Nanobody variants against a Microbacterium DUF222 domain-containing protein

The target was a DUF222 domain-containing protein from Microbacterium.

Target sequence: MTTIDQRCADILAPATELLAATVSAGFNQTGIPSALEAARELRAVLAQGTDGISSDTYLDWHATADDMLESMIRELEQGDPVAARKILTDPRLGLHKLTIACAGMPGW

Starting nanobody, numbered sequentially along the chain: EVQLQASGGGLVQAGGSLRLSCAASRSIARAAIIGWYRQAPGKQRELVASITRNGKTNYPDSVKGRFAISRDNAENTVYLQMNSLKPEDTAVYYCNTVNLNFEEFWGQGTQVTVSS

This is the structural model for those sequences.
């Protein structure tokens, strides 16, 4: 069972690295492996499920987050970090709702 | 809204050093990545240094070992120490932040001119 506070704490590092690595990969493709690692780490946290999480905003994001990450991974594996960044920063499907759900928590 | 002010450029002889500063109007502690970029006339803007929230740095081979990025979160300032400067380092240098909420901000540039 995981609280929203614990989920936001667990997601912070891989989400931050995913954004940073994806931005860097757009300028230097040697960053793609780091972005893939961060995306897969984030998926592993999501795989723990939502039991105990009561935040509606987080649950809304979580419902489609794995599909979004899968799409990013496909673009990164095809060598297109610019496309991956567009997915990540999409206001509807990317990390935006996660940043809202975790706003005000340590590190967010 | 974050305003970035880059400064510290100027004319320097080859082999010399400069330190660029980028002052932010708001806290940079939560920026996911901060970068310095440069653009020479007729060329595309290129990354010369980046630093992540965890302090991880990245440099292209053209400047690795000569340039060092650092940040001072208490002063909301990012620095670029440029050593062993070469004429090919001549460019307008820009700083940039990308926050975790994906807002991207660019500073106005500062000119660096390296004479032989």
């Amino acid at each position: 069972m995981t609280t929203i506070d614990q989920r936001c704490a667990d997601i912070l590092a891989p989400a931050t690295e995913l954004l940073a690595a994806t931005v860097s990969a757009g300028f230097n493709q040697t960053g793609i492996p780091s972005a893939l690692e961060a995306a897969r780490e984030l998926r592993a946290v999501l795989a723990q499920g939502t039991d105990g999480i009561s935040s509606d905003t987080y649950l809304d994001w979580h419902a489609t987050a794995d599909d979004m990450l899968e799409s990013m991974i496909r673009e990164l594996e095809q060598g297109d970090p610019v496309a991956a960044r567009k997915i990540l920063t999409d206001p509807r499907l990317g990390l935006h709702k996660l940043t809202i759900a975790c706003a005000g928590m340590p590190g967010w | 809204e974050v305003q970035l002010q880059a400064s510290g450029g100027g004319l320097v002889q080859a082999g010399g050093s400069l330190r660029l500063s980028c002052a932010a109007s708001r806290s940079i502690a939560r920026a996911a990545i901060i970068g310095w970029y440069r653009q020479a006339p007729g060329k595309q803007r290129e990354l010369v240094a980046s630093i992540t929230r965890n302090g991880k740095t990245n440099y292209p081979d053209s400047v690795k070992g000569r340039f060092a990025i650092s940040r001072d979160n208490a002063e909301n300032t990012v620095y670029l120490q440029m050593n062993s400067l070469k004429p090919e380092d001549t460019a307008v240098y820009y700083c940039n932040t990308v926050n975790l909420n994906f807002e991207e901000f660019w500073g106005q540039g500062t000119q660096v001119t390296v004479s032989s």

All structures and outcomes here were computed, and none was measured in an experiment.

The first variant, R30N/I33L/R53I, came out far behind the start in the prediction. Binder R30 in CDR1 and R53 in CDR2 had hydrogen-bonded to the target backbone at W108 and G107. Both bonds disappeared, while L33 kept the contacts with target A20 and V23. New hydrogen bonds to target E17 and T99 apparently did not compensate.

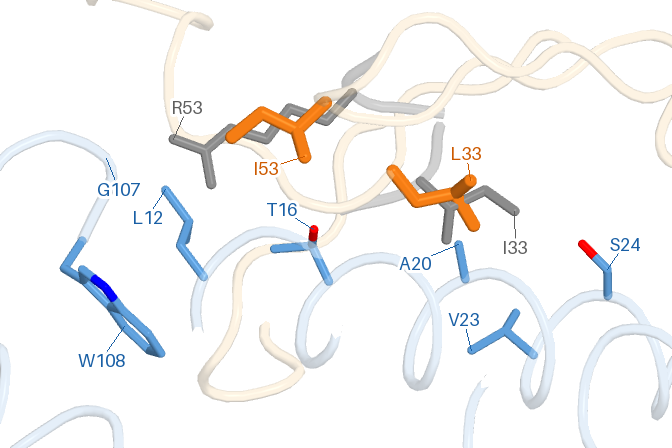
R53I and I33L near target T16, A20, V23 and G107, with old side chains gray, new ones orange and target residues blue. Only one of the repeated predictions is pictured each time, with dashes for its possible hydrogen bonds; the text follows the consensus of the predictions, so the two can differ.

R30F/N58Q/F102R left computed binding about level, and the start was retained. F30 rested on target G107 without the bond to W108, and Q58 only grazed the target. In CDR3, R102 kept target T89 but gave up L19, L95 and H96. Neither original side chain at 30 or 102 seemed indispensable, though new contacts with target E17 and A15 may have offset losses.

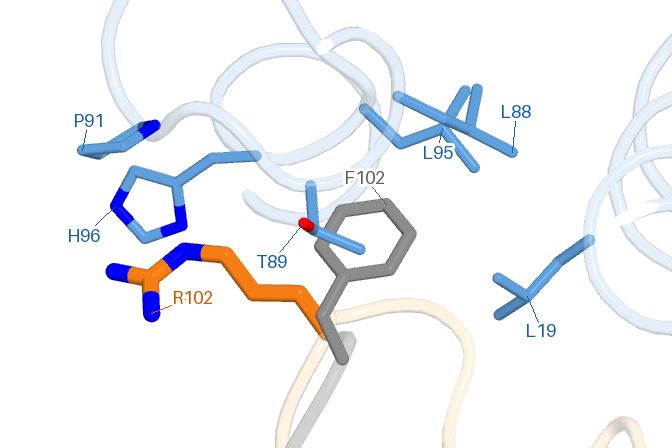
F102R near target L19, T89, L95 and H96.

With R30E/L100V, the modelled interface deteriorated sharply. The variant could not be placed reliably, so its contacts were unknown. Binder L100 in CDR3 had lain against target T16 and W108, which the shorter valine may have struggled to reach, and the other swap reversed a charge beside W108.

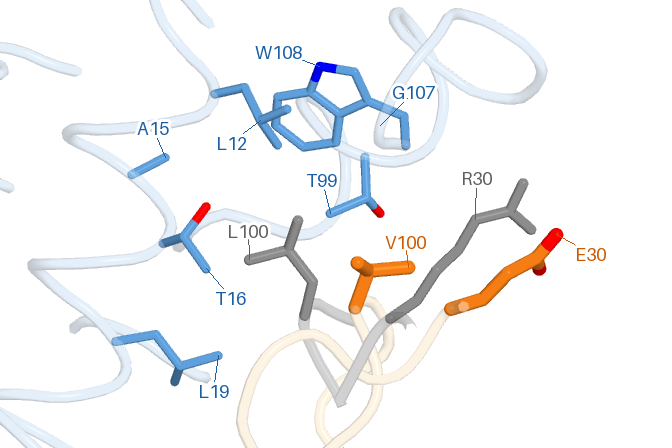
L100V and R30E near target T16, G107 and W108.

V98W/N99F/L100F, all in CDR3, was far inferior by the score. W98 spread from target L19 to V23, R85 and T89, and F100 added L12, L19 and T99, while F99 found no lasting partner. However, binder A32, I33 and R53 lost contacts along the target helix, suggesting that the rings displaced the other loops.

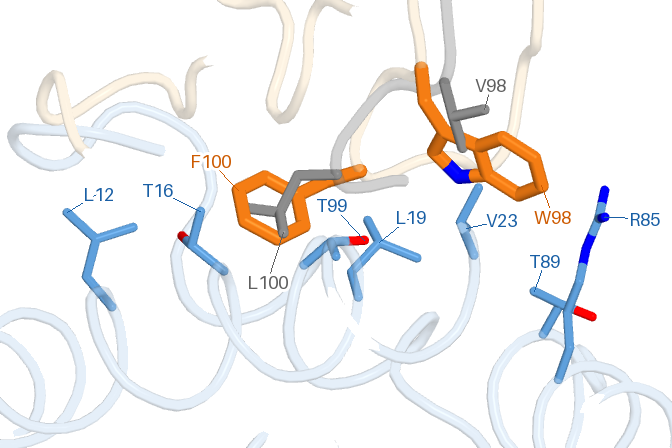
L100F and V98W near target L12, L19, V23 and T89.

R30T/I33L/R53I was predicted to bind much more weakly, with no dependable pose. Like the first variant, it removed both arginines that had bonded to the target backbone.

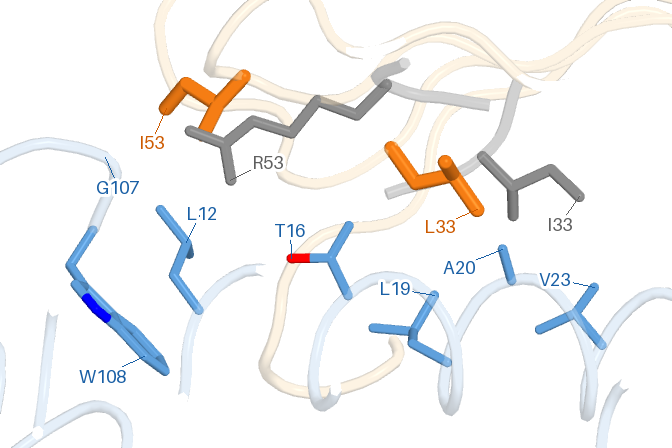
I33L and R53I near target T16, A20, V23 and G107.

Computed binding also fell steeply for I33K/N58S/N99D, whose placement was uncertain. Binder N58 and N99 had made only glancing contact, whereas I33 had sat on target A20 and V23. A charged lysine on that nonpolar patch was a plausible cause.

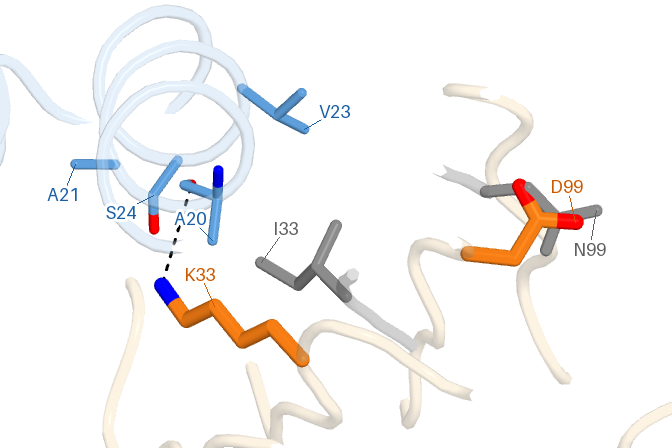
I33K and N99D near target A20, V23 and S24.

R53I/L100D came out far behind in the prediction and yielded no trustworthy complex. It removed the side chain reaching target G107 and put a carboxylate where leucine had met target T16 and W108. Either could have been costly.

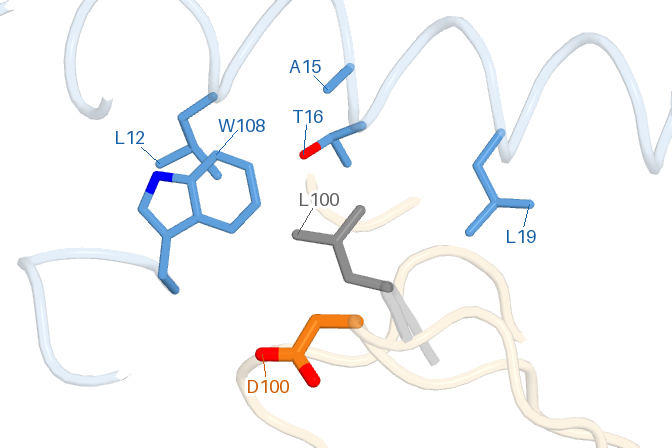
L100D near target T16, L19 and W108, with the variant laid onto the earlier design's pose.

For R30Y/S50E/L100S, predicted binding dropped heavily, again without a reliable pose. Serine offered little of leucine's nonpolar surface for target W108, and glutamate added bulk and charge where binder S50 in CDR2 had brushed target S24.

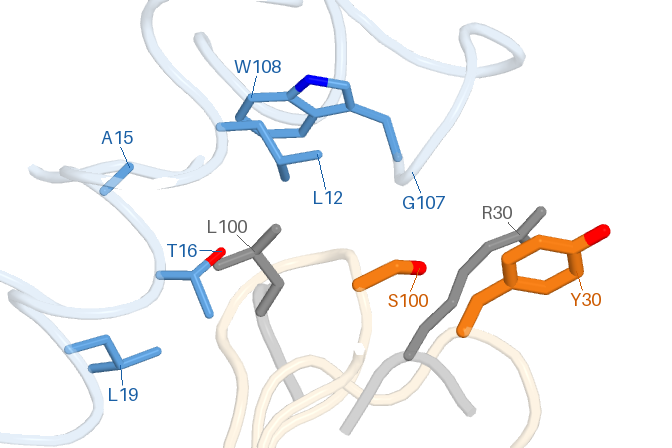
L100S and R30Y near target T16, G107 and W108.

A32S/N54S/T57K was inferior by the score. In CDR1, S32 still touched target L19. In CDR2, S54 gained a hydrogen bond to target E17, and position 57 remained without a steady partner. These contacts did not explain the decline.

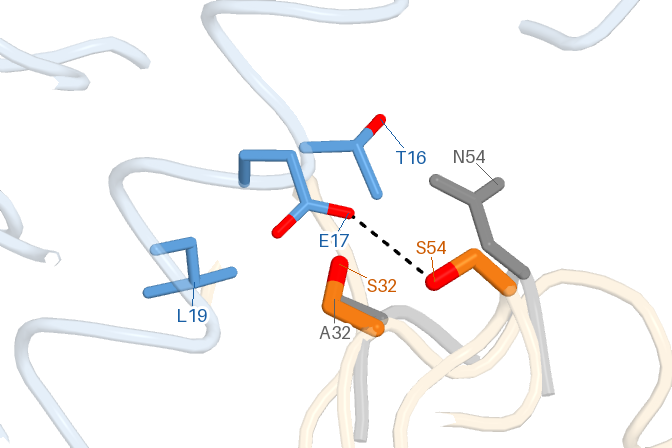
A32S and N54S near target T16, E17 and L19.

I33L/F102L came out ahead in the prediction and became the best design so far. L33 retained target A20 and V23, and L102 retained L19, T89, L95 and H96. With the partners unchanged, a better nonpolar fit was a possible reason. The result also made I33L a less likely culprit in the earlier declines.

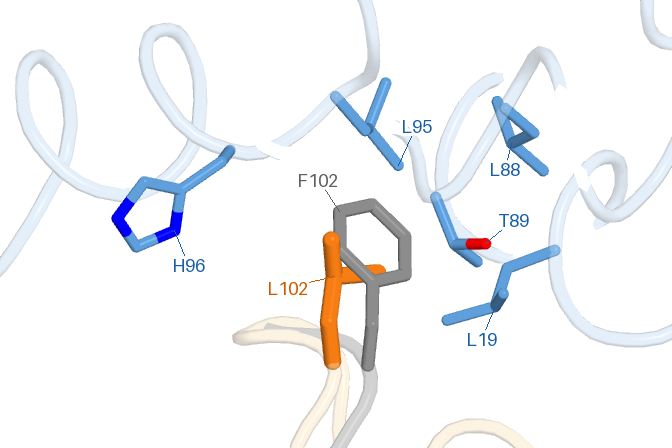
F102L near target L19, T89, L95 and H96.

Adding T52S/N58D/V98L improved the modelled interface again, and these swaps were carried forward. In CDR2, S52 exchanged packing on target A20 for a hydrogen bond to E17, while position 58 bonded to target N28 both before and after. The longer L98 reached target V23 as well as L19. Binder L100 shifted from target T16 toward L19, and binder A32 and L102 lost some packing. No swap could be credited alone.

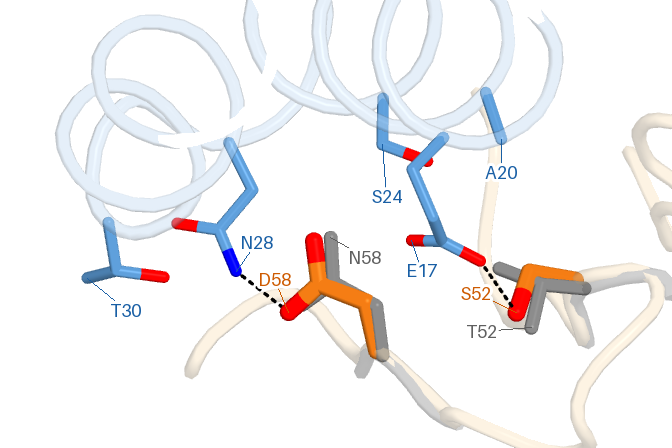
N58D and T52S near target E17, A20, S24 and N28.

S52L/L100R/L102P was predicted to bind far more weakly than the best design so far, and its pose was unresolved. It removed the hydroxyl bonded to target E17, put a charge where L100 had met target A15, L19 and W108, and introduced a proline that may have distorted CDR3.

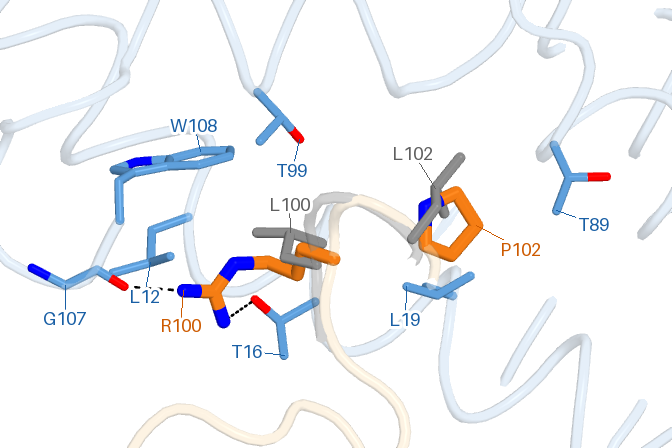
L100R and L102P near target L19, T89 and W108.

Computed binding went far down with N54Y/L100T/E104F. Y54 traded a hydrogen bond to target E17 for packing on A13, T16 and E17, and F104 in CDR3 made no stable contact. T100 touched only target T16, leaving A15, L19 and W108, and binder S50 lost its bond to target S24. The smaller, more polar residue at 100 probably contributed.

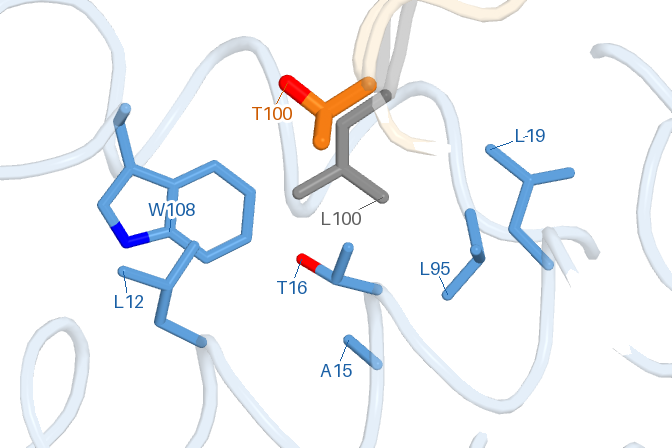
L100T near target A15, T16, L19 and W108.

N54Q/L102G made essentially no difference to the score and was not kept. Q54 lay against target T16 and E17 in place of the hydrogen bond, while G102 left target L19 and hardly reached T89. Binder R30 and R53 gained packing, and D58 lost its bond to target N28. Position 102 again appeared tolerant.

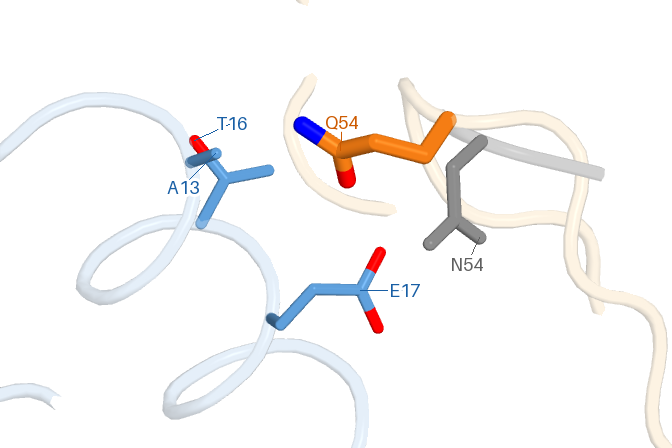
N54Q near target A13, T16 and E17.

The modelled interface deteriorated greatly with S52G/L98S. Neither new residue held a contact, so both the hydrogen bond to target E17 and the packing on L19 and V23 were gone. Their separate costs could not be told apart.

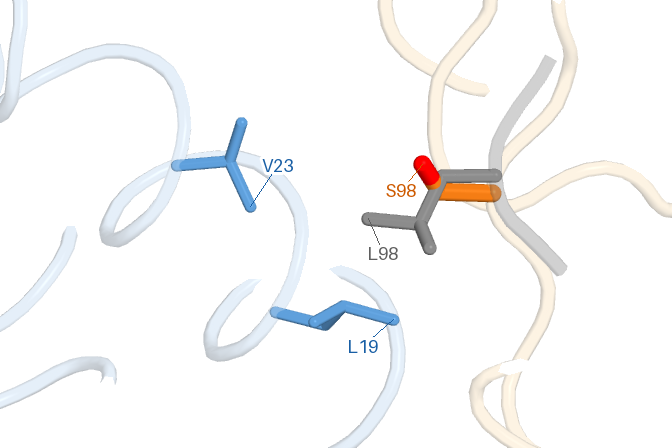
L98S near target L19 and V23.

R30K/Y59E/L98T came out behind in the prediction. K30 touched target G107 but lacked the bond to W108. In CDR2, E59 preserved the hydrogen bond to target N28, which used the binder's backbone. T98 only skimmed target L19, and binder L100 lost L19 too, pointing to poorer coverage of this nonpolar residue.

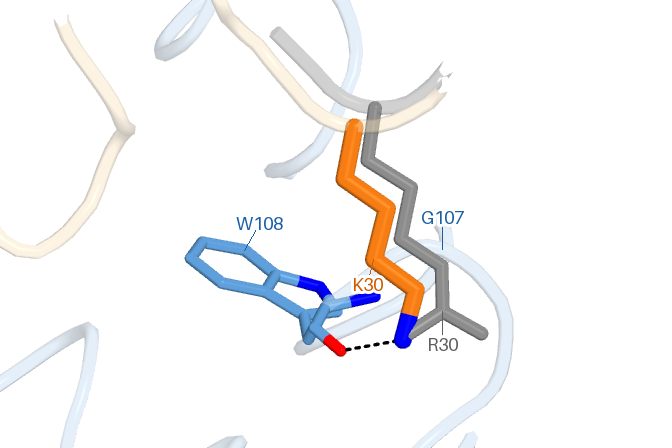
R30K near target G107 and W108.

N54Q/K56R/N99K was predicted to bind more tightly and became the best design so far. In CDR2, K56 had hydrogen-bonded to target S34, whereas R56 formed a salt bridge with E17 and lay against A21 and S34. Q54 packed on E17, K99 remained peripheral, and binder D58 moved from target N28 to S24. Arginine's long reach and broad charged tip offered a likely explanation, though the swap was not tested alone.

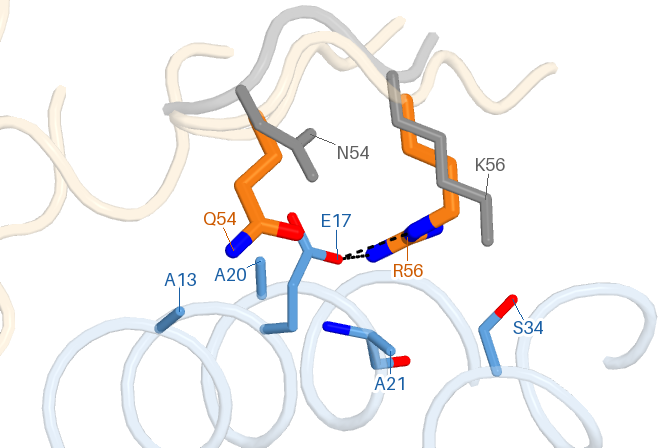
K56R and N54Q near target E17, A21 and S34.

A32E/R56Y/L98V was much inferior by the score and could not be positioned with confidence. Tyrosine could not supply the salt bridge to target E17, valine shortened the side chain on L19, and glutamate brought charge close to L19 and A20.

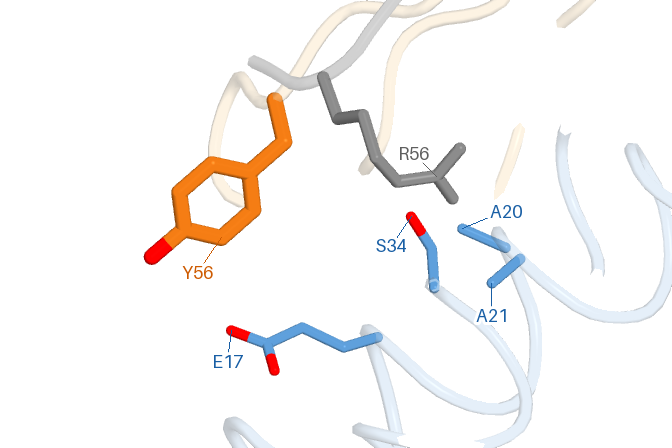
R56Y near target E17, A21 and S34.

With A32G/L33F/L98I, computed binding went down. G32 remained marginal, F33 added target S24 to A20 and V23, and I98 touched both L19 and V23. Binder S50 lost its hydrogen bond to target S24 while D58 gained one. The ring may have crowded this spot, but the contacts gave no clear cause.

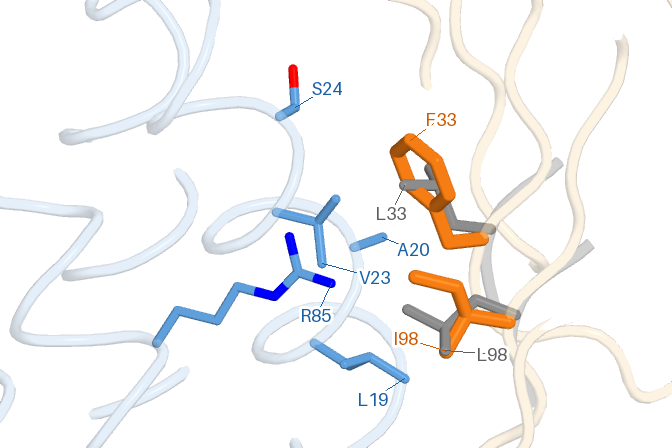
L33F and L98I near target L19, A20, V23 and S24.

The best design overall was I33L/T52S/N54Q/K56R/N58D/V98L/N99K/F102L, which came out far ahead of the start and had a confidently modelled interface.

Final sequence: EVQLQASGGGLVQAGGSLRLSCAASRSIARAALIGWYRQAPGKQRELVASISRQGRTDYPDSVKGRFAISRDNAENTVYLQMNSLKPEDTAVYYCNTLKLNLEEFWGQGTQVTVSS

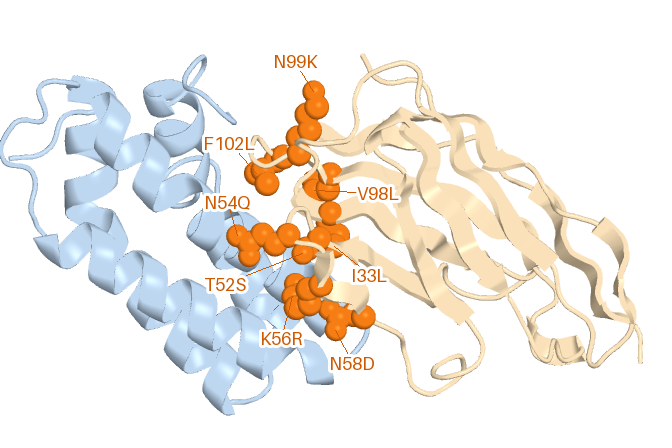
The final complex, with the target pale blue, the binder pale orange and side chains that differ from the start as orange spheres.

The predictions favored medium-sized nonpolar side chains against the target's helical face: binder L33 on A20 and V23, L98 on L19, and L100 on A15, L19 and W108. Framework Y37 and L47, never varied, covered target F27. Around them, the favored design met target E17 with binder S52, Q54 and R56, bonded S50 to target S24, and held the target backbone at G107 and W108 with R53 and R30. Binder position 102 was more forgiving, as was 30 in one variant.

The predictions argued against charged or small polar residues at binder positions 33, 98 and 100, and against several aromatic rings in CDR3 at once, even when they added contacts. Every variant that replaced L100 or R53 fell far behind in computed binding. Because swaps always came in groups, these preferences remained inferences from combinations.